Changing a nanobody against a dodecin domain-containing protein

The starting design was a nanobody of 114 residues, modelled against a helix and the neighbouring strands of a dodecin domain-containing protein from a Nitrososphaerota archaeon. All structures and binding effects described here came from computation rather than measurement.

Target sequence, possibly one domain of the protein: MFKFHMIGTIGFESEILSSVTENIDKFIEEMTKQHGSTFKLIDIKFSSAAKPVEGTRQNSDVNYSALVIYEV

Starting nanobody sequence: QVQLQESGGGLVQAGGSLRLSCAASGSISSAKSVGWYRQAPGKQREFVAISVNGFDLFAGSVKGRFTISRDNAKNTVYLQMNSLEPEDTAVYYCNVLIGREDYWGQGTQVTVSA

Here is the predicted structure of the unmutated complex.
């Protein structure tokens, strides 16, 4: 009998780093609940990109992106 | 084959702290993902903490109270548990993912009394 596994990817993006990590936390909680031990977190590809900011002290200078790679 | 052995579990009063250790029989420096899961009686195994590629991820119920770390020189993964609550009572399992291969420890019992 053959076991079928799927590689999946899901992306998260925010100007607030804690929002990205909170979304990943929730995703892992949901996938672990739904799939149990067949869910495996393989990797996270993370990047941050500076944004042009002119003449302000209050703008966010960074956008955070994460690509979550997993198996089910 | 890597074998994992947990230690550091036990009985602790609410508000207390424990540090769990997970010793690997071989190198874990190539592992991208290390983690801790737990299972209380009558419940499904649930995610507690995962460290992957420099990111530490936590279940909402433990975030801010638990930290995860590893020491590659000692081939050991740690879970520091602070401000323990009775709801943290469970068997805690260490997990290491090398490539696509899962390795699991035998579990260590943590019991938090009121």
């Amino acid at each position: 009998m053959f076991k079928f596994h799927m590689i999946g990817t899901i992306g998260f993006e925010s100007e607030i780093l804690s929002s990205v990590t909170e979304n990943i936390d929730k995703f892992i909680e949901e996938m672990t609940k739904q799939h149990g031990s067949t869910f495996k977190l393989i990797d996270i590809k993370f990047s941050s990109a500076a944004k042009p900011v002119e003449g302000t002290r209050q703008n966010s200078d960074v956008n955070y992106s994460a690509l979550v790679i997993y198996e089910v | 084959q890597v074998q994992l052995q947990e230690s550091g579990g036990g009985l602790v009063q609410a508000g207390g702290s424990l540090r769990l250790s997970c010793a690997a029989s071989g190198s874990i420096s190539s592992a991208k993902s290390v983690g801790w899961y737990r299972q209380a009686p009558g419940k499904q195994r649930e995610f507690v903490a995962i460290s992957v590629n420099g990111f530490d991820l936590f279940a909402g119920s433990v975030k801010g109270r638990f930290t995860i770390s590893r020491d590659n020189a000692k081939n050991t993964v740690y879970l520091q548990m602070n401000s323990l609550e009775p709801e943290d009572t469970a068997v805690y399992y260490c997990n290491v993912l090398i490539g696509r291969e899962d390795y699991w420890g035998q579990g260590t019992q943590v019991t938090v009394s009121a």

Numbering runs sequentially along each chain, without an antibody scheme. The nanobody's CDR2 spanned both parts of the site: V52, N53 and F55 met the target's strand between L41 and F46, while L57 and A59 lay on its helix. Framework residues Y37, F47 and K63 also met the helix. CDR1 touched the target's L41 and D43, and CDR3 reached its I7, K40, I42 and E71. Each candidate was made from the best design so far and compared with it.

The first candidate changed N to H at position 53, in CDR2. Its predicted binding was far weaker than that of the starting design. N53 had hydrogen-bonded to the target's D43 and the backbone of its I44, whereas the histidine variant could not be placed with confidence. Histidine can form hydrogen bonds too, but its ring probably could not reproduce the geometry of the small amide.

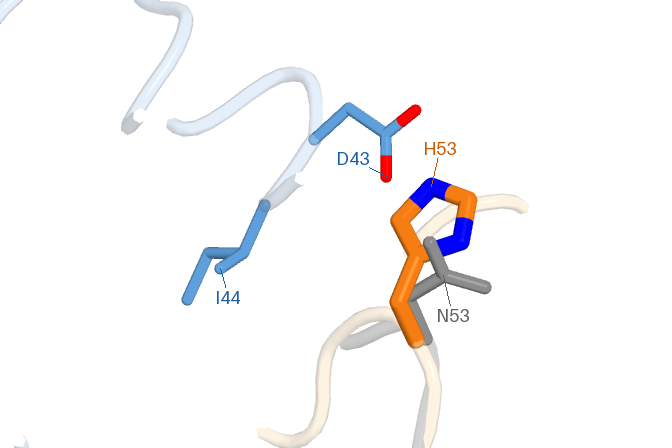
N to H at position 53, laid onto the earlier pose near target D43 and I44, with the old side chain gray, the new one orange and target residues blue. The close-ups each come from a single predicted structure, whose polar contacts are dashed; the text goes by what most predictions agree on, which may be fewer bonds.

With N to K at position 53, the next candidate was predicted to fall far short of the starting design. No reliable pose emerged. Lysine might seem a natural partner for the target's acidic D43, but it is long, cannot accept hydrogen bonds and would bring positive charge near the target's K45. Both substitutions suggested that asparagine's size and bonding pattern mattered here.

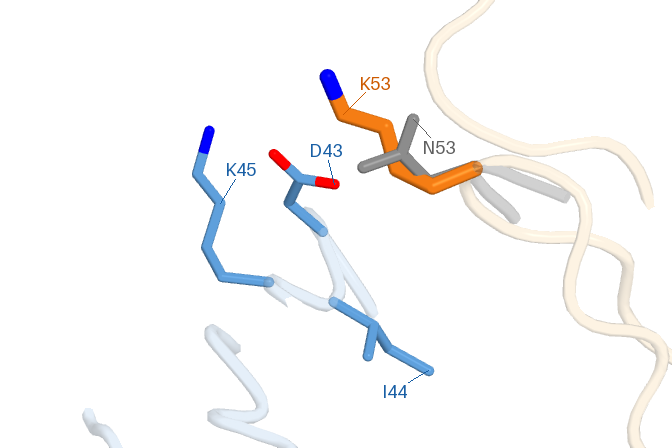
N to K at position 53, laid onto the earlier pose near target D43, I44 and K45.

Another candidate combined F to D at position 55, in CDR2, with R to Y at position 100, in CDR3. Predicted affinity dropped sharply. F55 had packed against the target's I44 and F46, and R100 had lain against I7 and formed a salt bridge with E71. The new pose was uncertain. Either putting a charge on a hydrophobic patch or removing a charge pair could have been responsible.

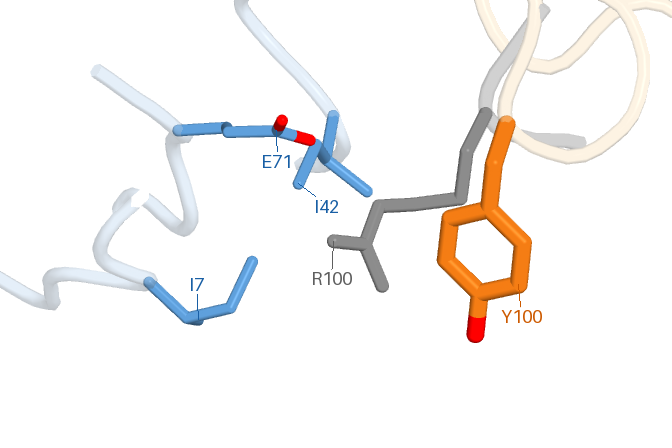
R to Y at position 100, laid onto the earlier pose near target I7, I42 and E71.

Next came A to R at position 59, in CDR2, with D to Q at position 102, in CDR3. This candidate's computed binding was stronger than that of the starting design. R59 rested on the target's E29, as alanine had, but brought a complementary charge. Q102 kept the contact with the target's K40 and added a hydrogen bond to the backbone of S37, which an amide can donate and a carboxylate cannot. Either change may have helped, and both were carried forward.

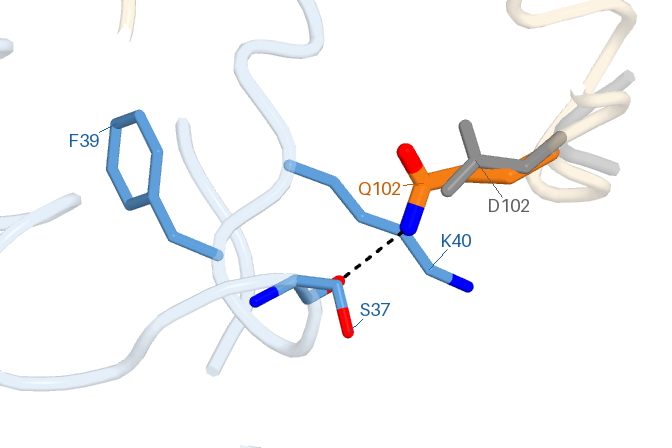
D to Q at position 102, with target S37, F39 and K40.

With L to K at position 97, in CDR3, the nanobody was predicted to perform far below the best design so far. L97 had packed against the target's K40 and I42, and its replacement left no dependable pose. A positive charge was plausibly a poor neighbour for both another lysine and a hydrophobic isoleucine.

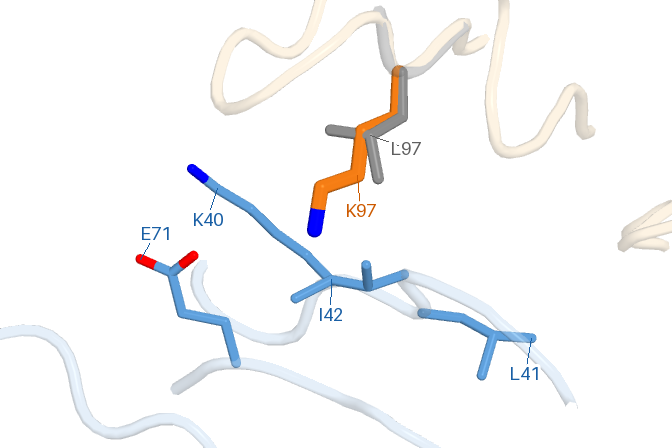
L to K at position 97, laid onto the earlier pose near target K40, L41, I42 and E71.

The following candidate changed L to F at position 57, in CDR2. Predicted affinity went up. Leucine had touched I24 and I28 on the target's helix. Phenylalanine kept those contacts and also reached T21, D25 and the strand residue I44. The broad ring seemed to fill the space between helix and strand more fully, outweighing a lost backbone hydrogen bond from the nanobody's G60 to the target's E29. F57 joined the best design so far.

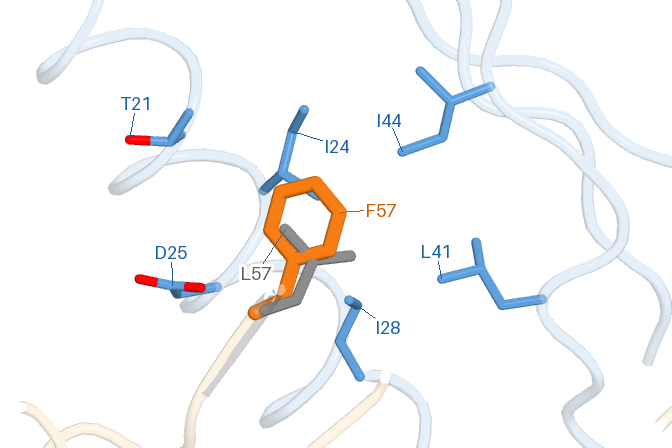
L to F at position 57, with target T21, I24, D25, I28, L41 and I44.

One candidate paired S to T at position 33, in CDR1, with F to W at position 57. Its modelled binding was much weaker than that of the best design so far. T33 kept serine's hydrogen bond to the backbone of the target's L41. W57 retained most of the phenylalanine contacts but lost D25, and the framework's Q44 lost a hydrogen bond to the backbone of the target's K33. The larger ring may have shifted the fit, though the pairing left the cause open.

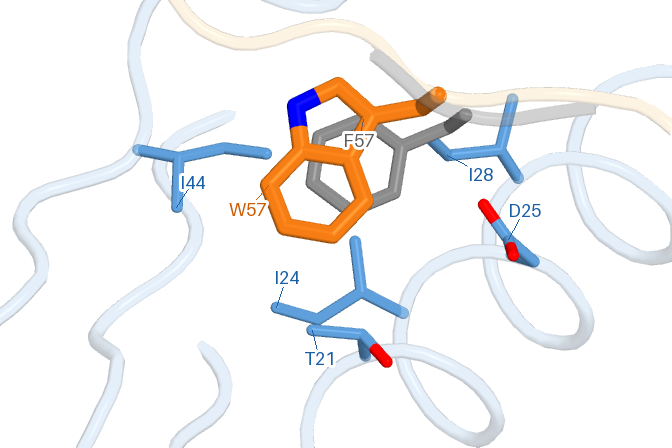
F to W at position 57, with target T21, I24, D25, I28 and I44.

With F to L at position 57 and R to A at position 59, both returning to their starting residues, the candidate was expected to do far worse than the best design so far. Leucine's reach shrank to the target's I24 and I28. Alanine still touched E29 but lost the salt bridge that R59 had by then formed with it. The nanobody's G60 regained its hydrogen bond, while its S33 lost one. The result agreed with the value of F57 without isolating arginine's share.

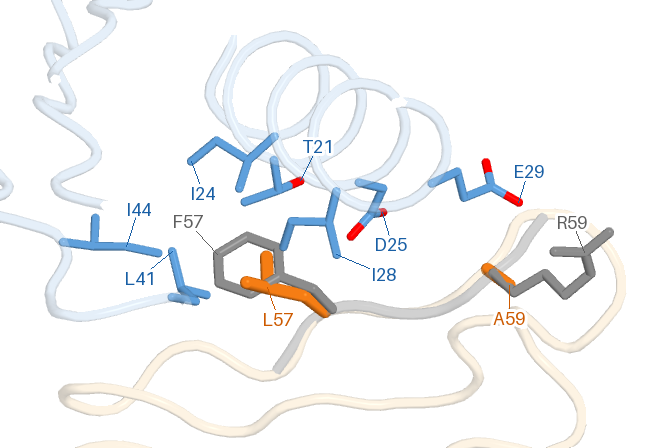
F to L at position 57 and R to A at position 59, with target T21, I24, D25, I28, E29, L41 and I44.

A further candidate changed F to P at position 57. Computed affinity fell steeply, and the complex could not be modelled with confidence. Proline is too compact to span the target's helix and strand as phenylalanine had, and its constrained backbone may also have distorted CDR2.

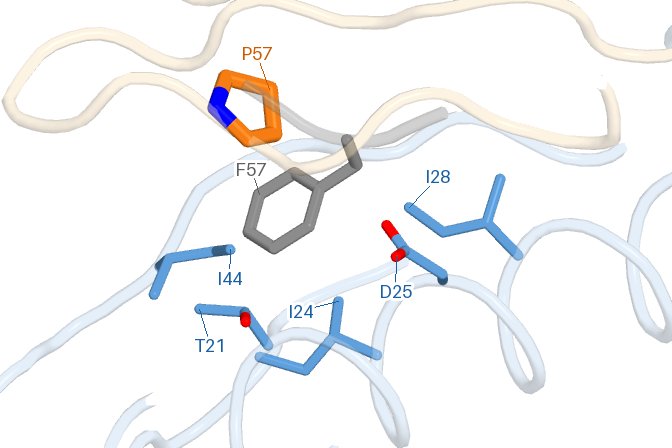
F to P at position 57, laid onto the earlier pose near target T21, I24, D25, I28 and I44.

Then S to T at position 33 was combined with F to W at position 55. The predicted binding was stronger than that of the best design so far. T33 preserved the hydrogen bond to the target's L41 backbone, and W55 packed on its F46, as phenylalanine had. A larger aromatic face may have suited F46, but the contacts showed no new partner to explain the gain. Both changes were kept. Threonine's acceptance here made W57 the likelier cause of the earlier pair's decline.

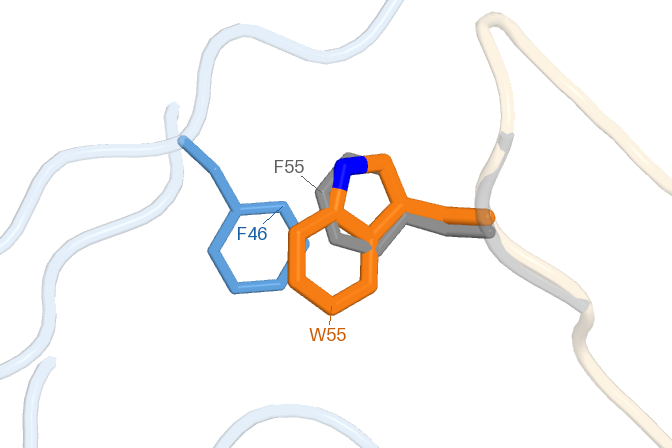
F to W at position 55, with target F46.

With V to N at position 52, in CDR2, and R to N at position 59, the nanobody was predicted to underperform the best design so far. V52 had packed against the target's L41, D43 and I44. N52 touched only D43 and hydrogen-bonded to the I44 backbone, while its neighbour N53 lost its own bond to that backbone. N59 stayed against the target's E29 without a salt bridge. Small gains elsewhere apparently did not offset the lost packing and charge pairing.

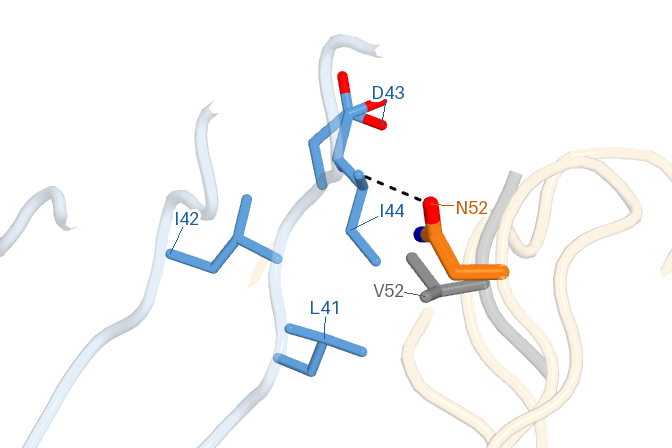
V to N at position 52, with target L41, I42, D43 and I44.

The next candidate changed K to I at position 32, in CDR1. Predicted affinity stayed about level. Lysine had formed a salt bridge with the target's D43 but also sat near its positively charged K45. Isoleucine still packed on D43 and removed both the attraction and the repulsion, which may have roughly cancelled. K32 was retained.

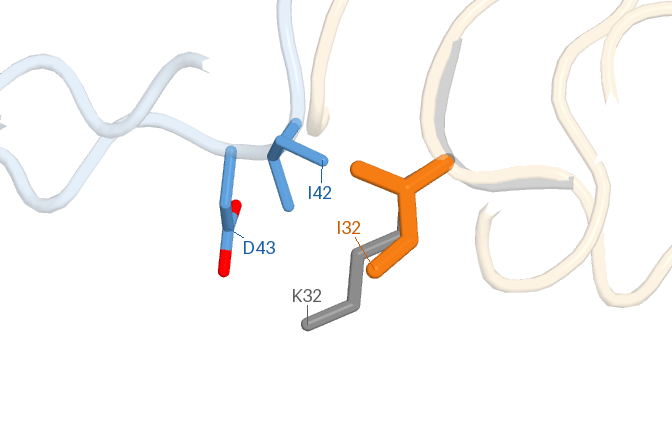
K to I at position 32, with target I42 and D43.

Another candidate changed V to Y at position 52. Its computed binding was far weaker than that of the best design so far. Valine's contacts with the target's L41, D43 and I44 gave way to an unreliable pose. Tyrosine was probably too bulky to sit so close to the strand. Along with the asparagine candidate, this suggested a preference for a small hydrophobic side chain.

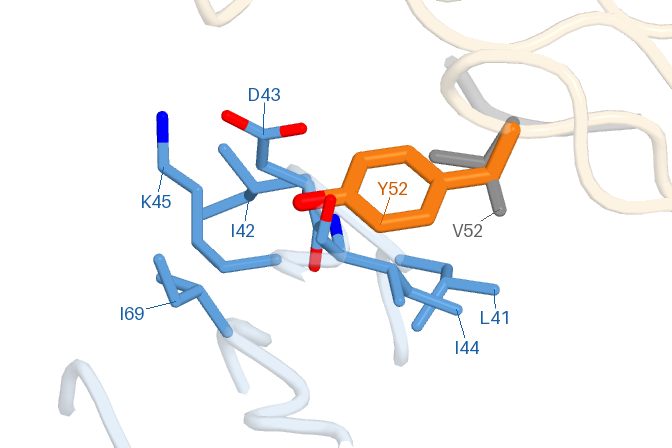
V to Y at position 52, laid onto the earlier pose near target L41 to K45 and I69.

With F to V at position 57 and L to F at position 97, the candidate was predicted to trail the best design so far by a wide margin. No trustworthy pose was found. Valine would offer less reach across the target's helix and strand, while phenylalanine would add rigid bulk beside its K40 and I42. Both were hydrophobic swaps, so shape was the likely problem, at either position or both.

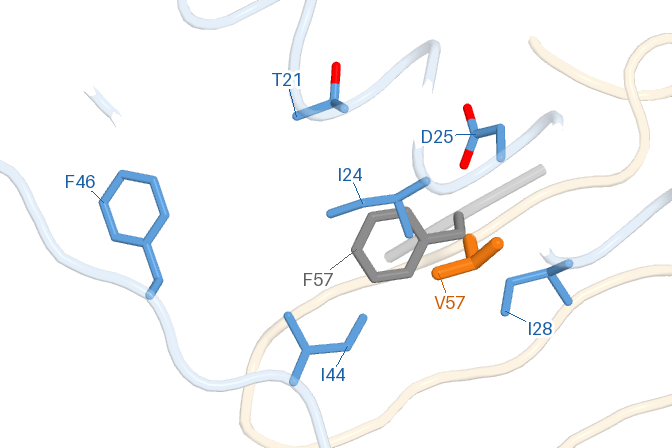
F to V at position 57, with target T21, I24, D25, I28, I44 and F46.

The following candidate changed L to Y at position 97. Predicted affinity went down. Tyrosine kept the contact with the target's K40 and gained a hydrogen bond to E71, but no longer packed on I42. The nanobody's R100 also came away from the target's I7, and its Q44 from the target's K33. As with lysine and phenylalanine, the replacement seemed to fit this spot less well than leucine, even with a new hydrogen bond.

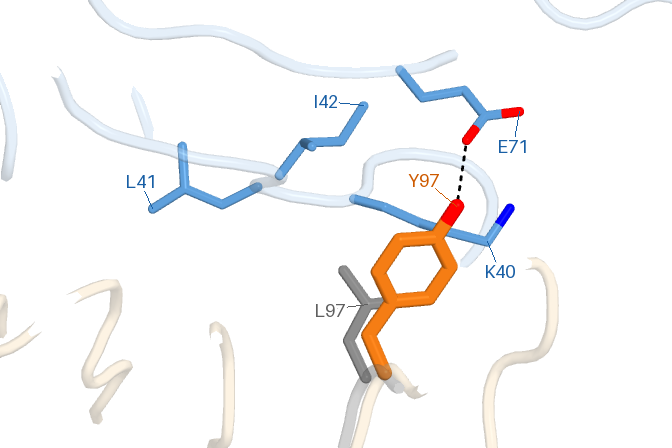
L to Y at position 97, with target K40, L41, I42 and E71.

One more candidate joined I to V at position 50, in CDR2, with R to E at position 59. Its modelled binding was much weaker than that of the best design so far, and its pose was uncertain. I50 had only grazed the target's I28 and L41, and valine would be shorter still. Glutamate would replace the salt bridge to the target's E29 with repulsion. That reversal was the more obvious suspect, although neither change was tested alone.

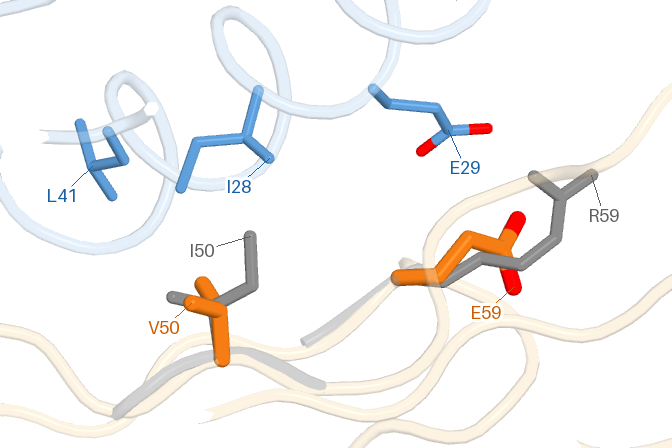
I to V at position 50 and R to E at position 59, laid onto the earlier pose near target I28, E29 and L41.

The best design overall carried S to T at position 33, F to W at 55, L to F at 57, A to R at 59 and D to Q at 102. It had a confidently modelled interface and was predicted to bind far better than the starting design.

Final nanobody sequence: QVQLQESGGGLVQAGGSLRLSCAASGSISSAKTVGWYRQAPGKQREFVAISVNGWDFFRGSVKGRFTISRDNAKNTVYLQMNSLEPEDTAVYYCNVLIGREQYWGQGTQVTVSA

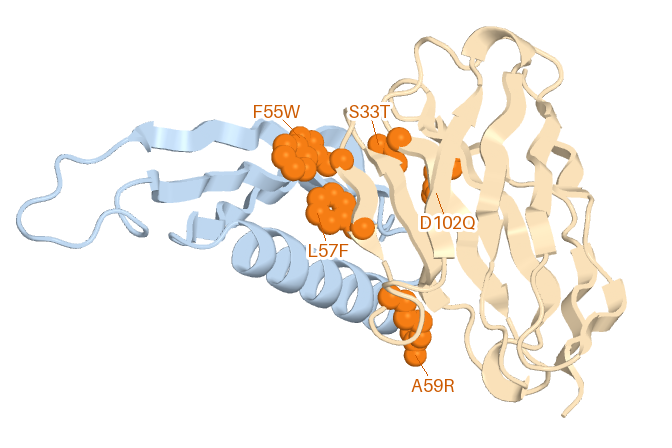
The whole final complex, with the target pale blue, the nanobody pale orange and the side chains that differ from the start as orange spheres.

Against this target, the predictions favored hydrophobic side chains of well-matched size, with CDR2 carrying much of the interface. The clearest gain came from phenylalanine at binder position 57, spanning the target's helix and I44. The preferred design also had a small valine at 52 against the strand, an aromatic ring at 55 against F46, and leucine at 97 against K40 and I42. Its framework residues Y37 and F47, never varied, covered more of the helix.

Around that packing, the predictions favored asparagine at binder position 53 for hydrogen bonds to the target's D43 and I44. They were also consistent with arginines at 59 and 100 facing E29 and E71, a small hydroxyl side chain at 33 and glutamine at 102, though these were only varied in pairs. Position 32 tolerated the loss of its charge. The changes to avoid were extra bulk at 52 or 97, histidine or lysine at 53, a smaller residue or probably tryptophan at 57, and charges likely to land on hydrophobic surface or beside a like charge.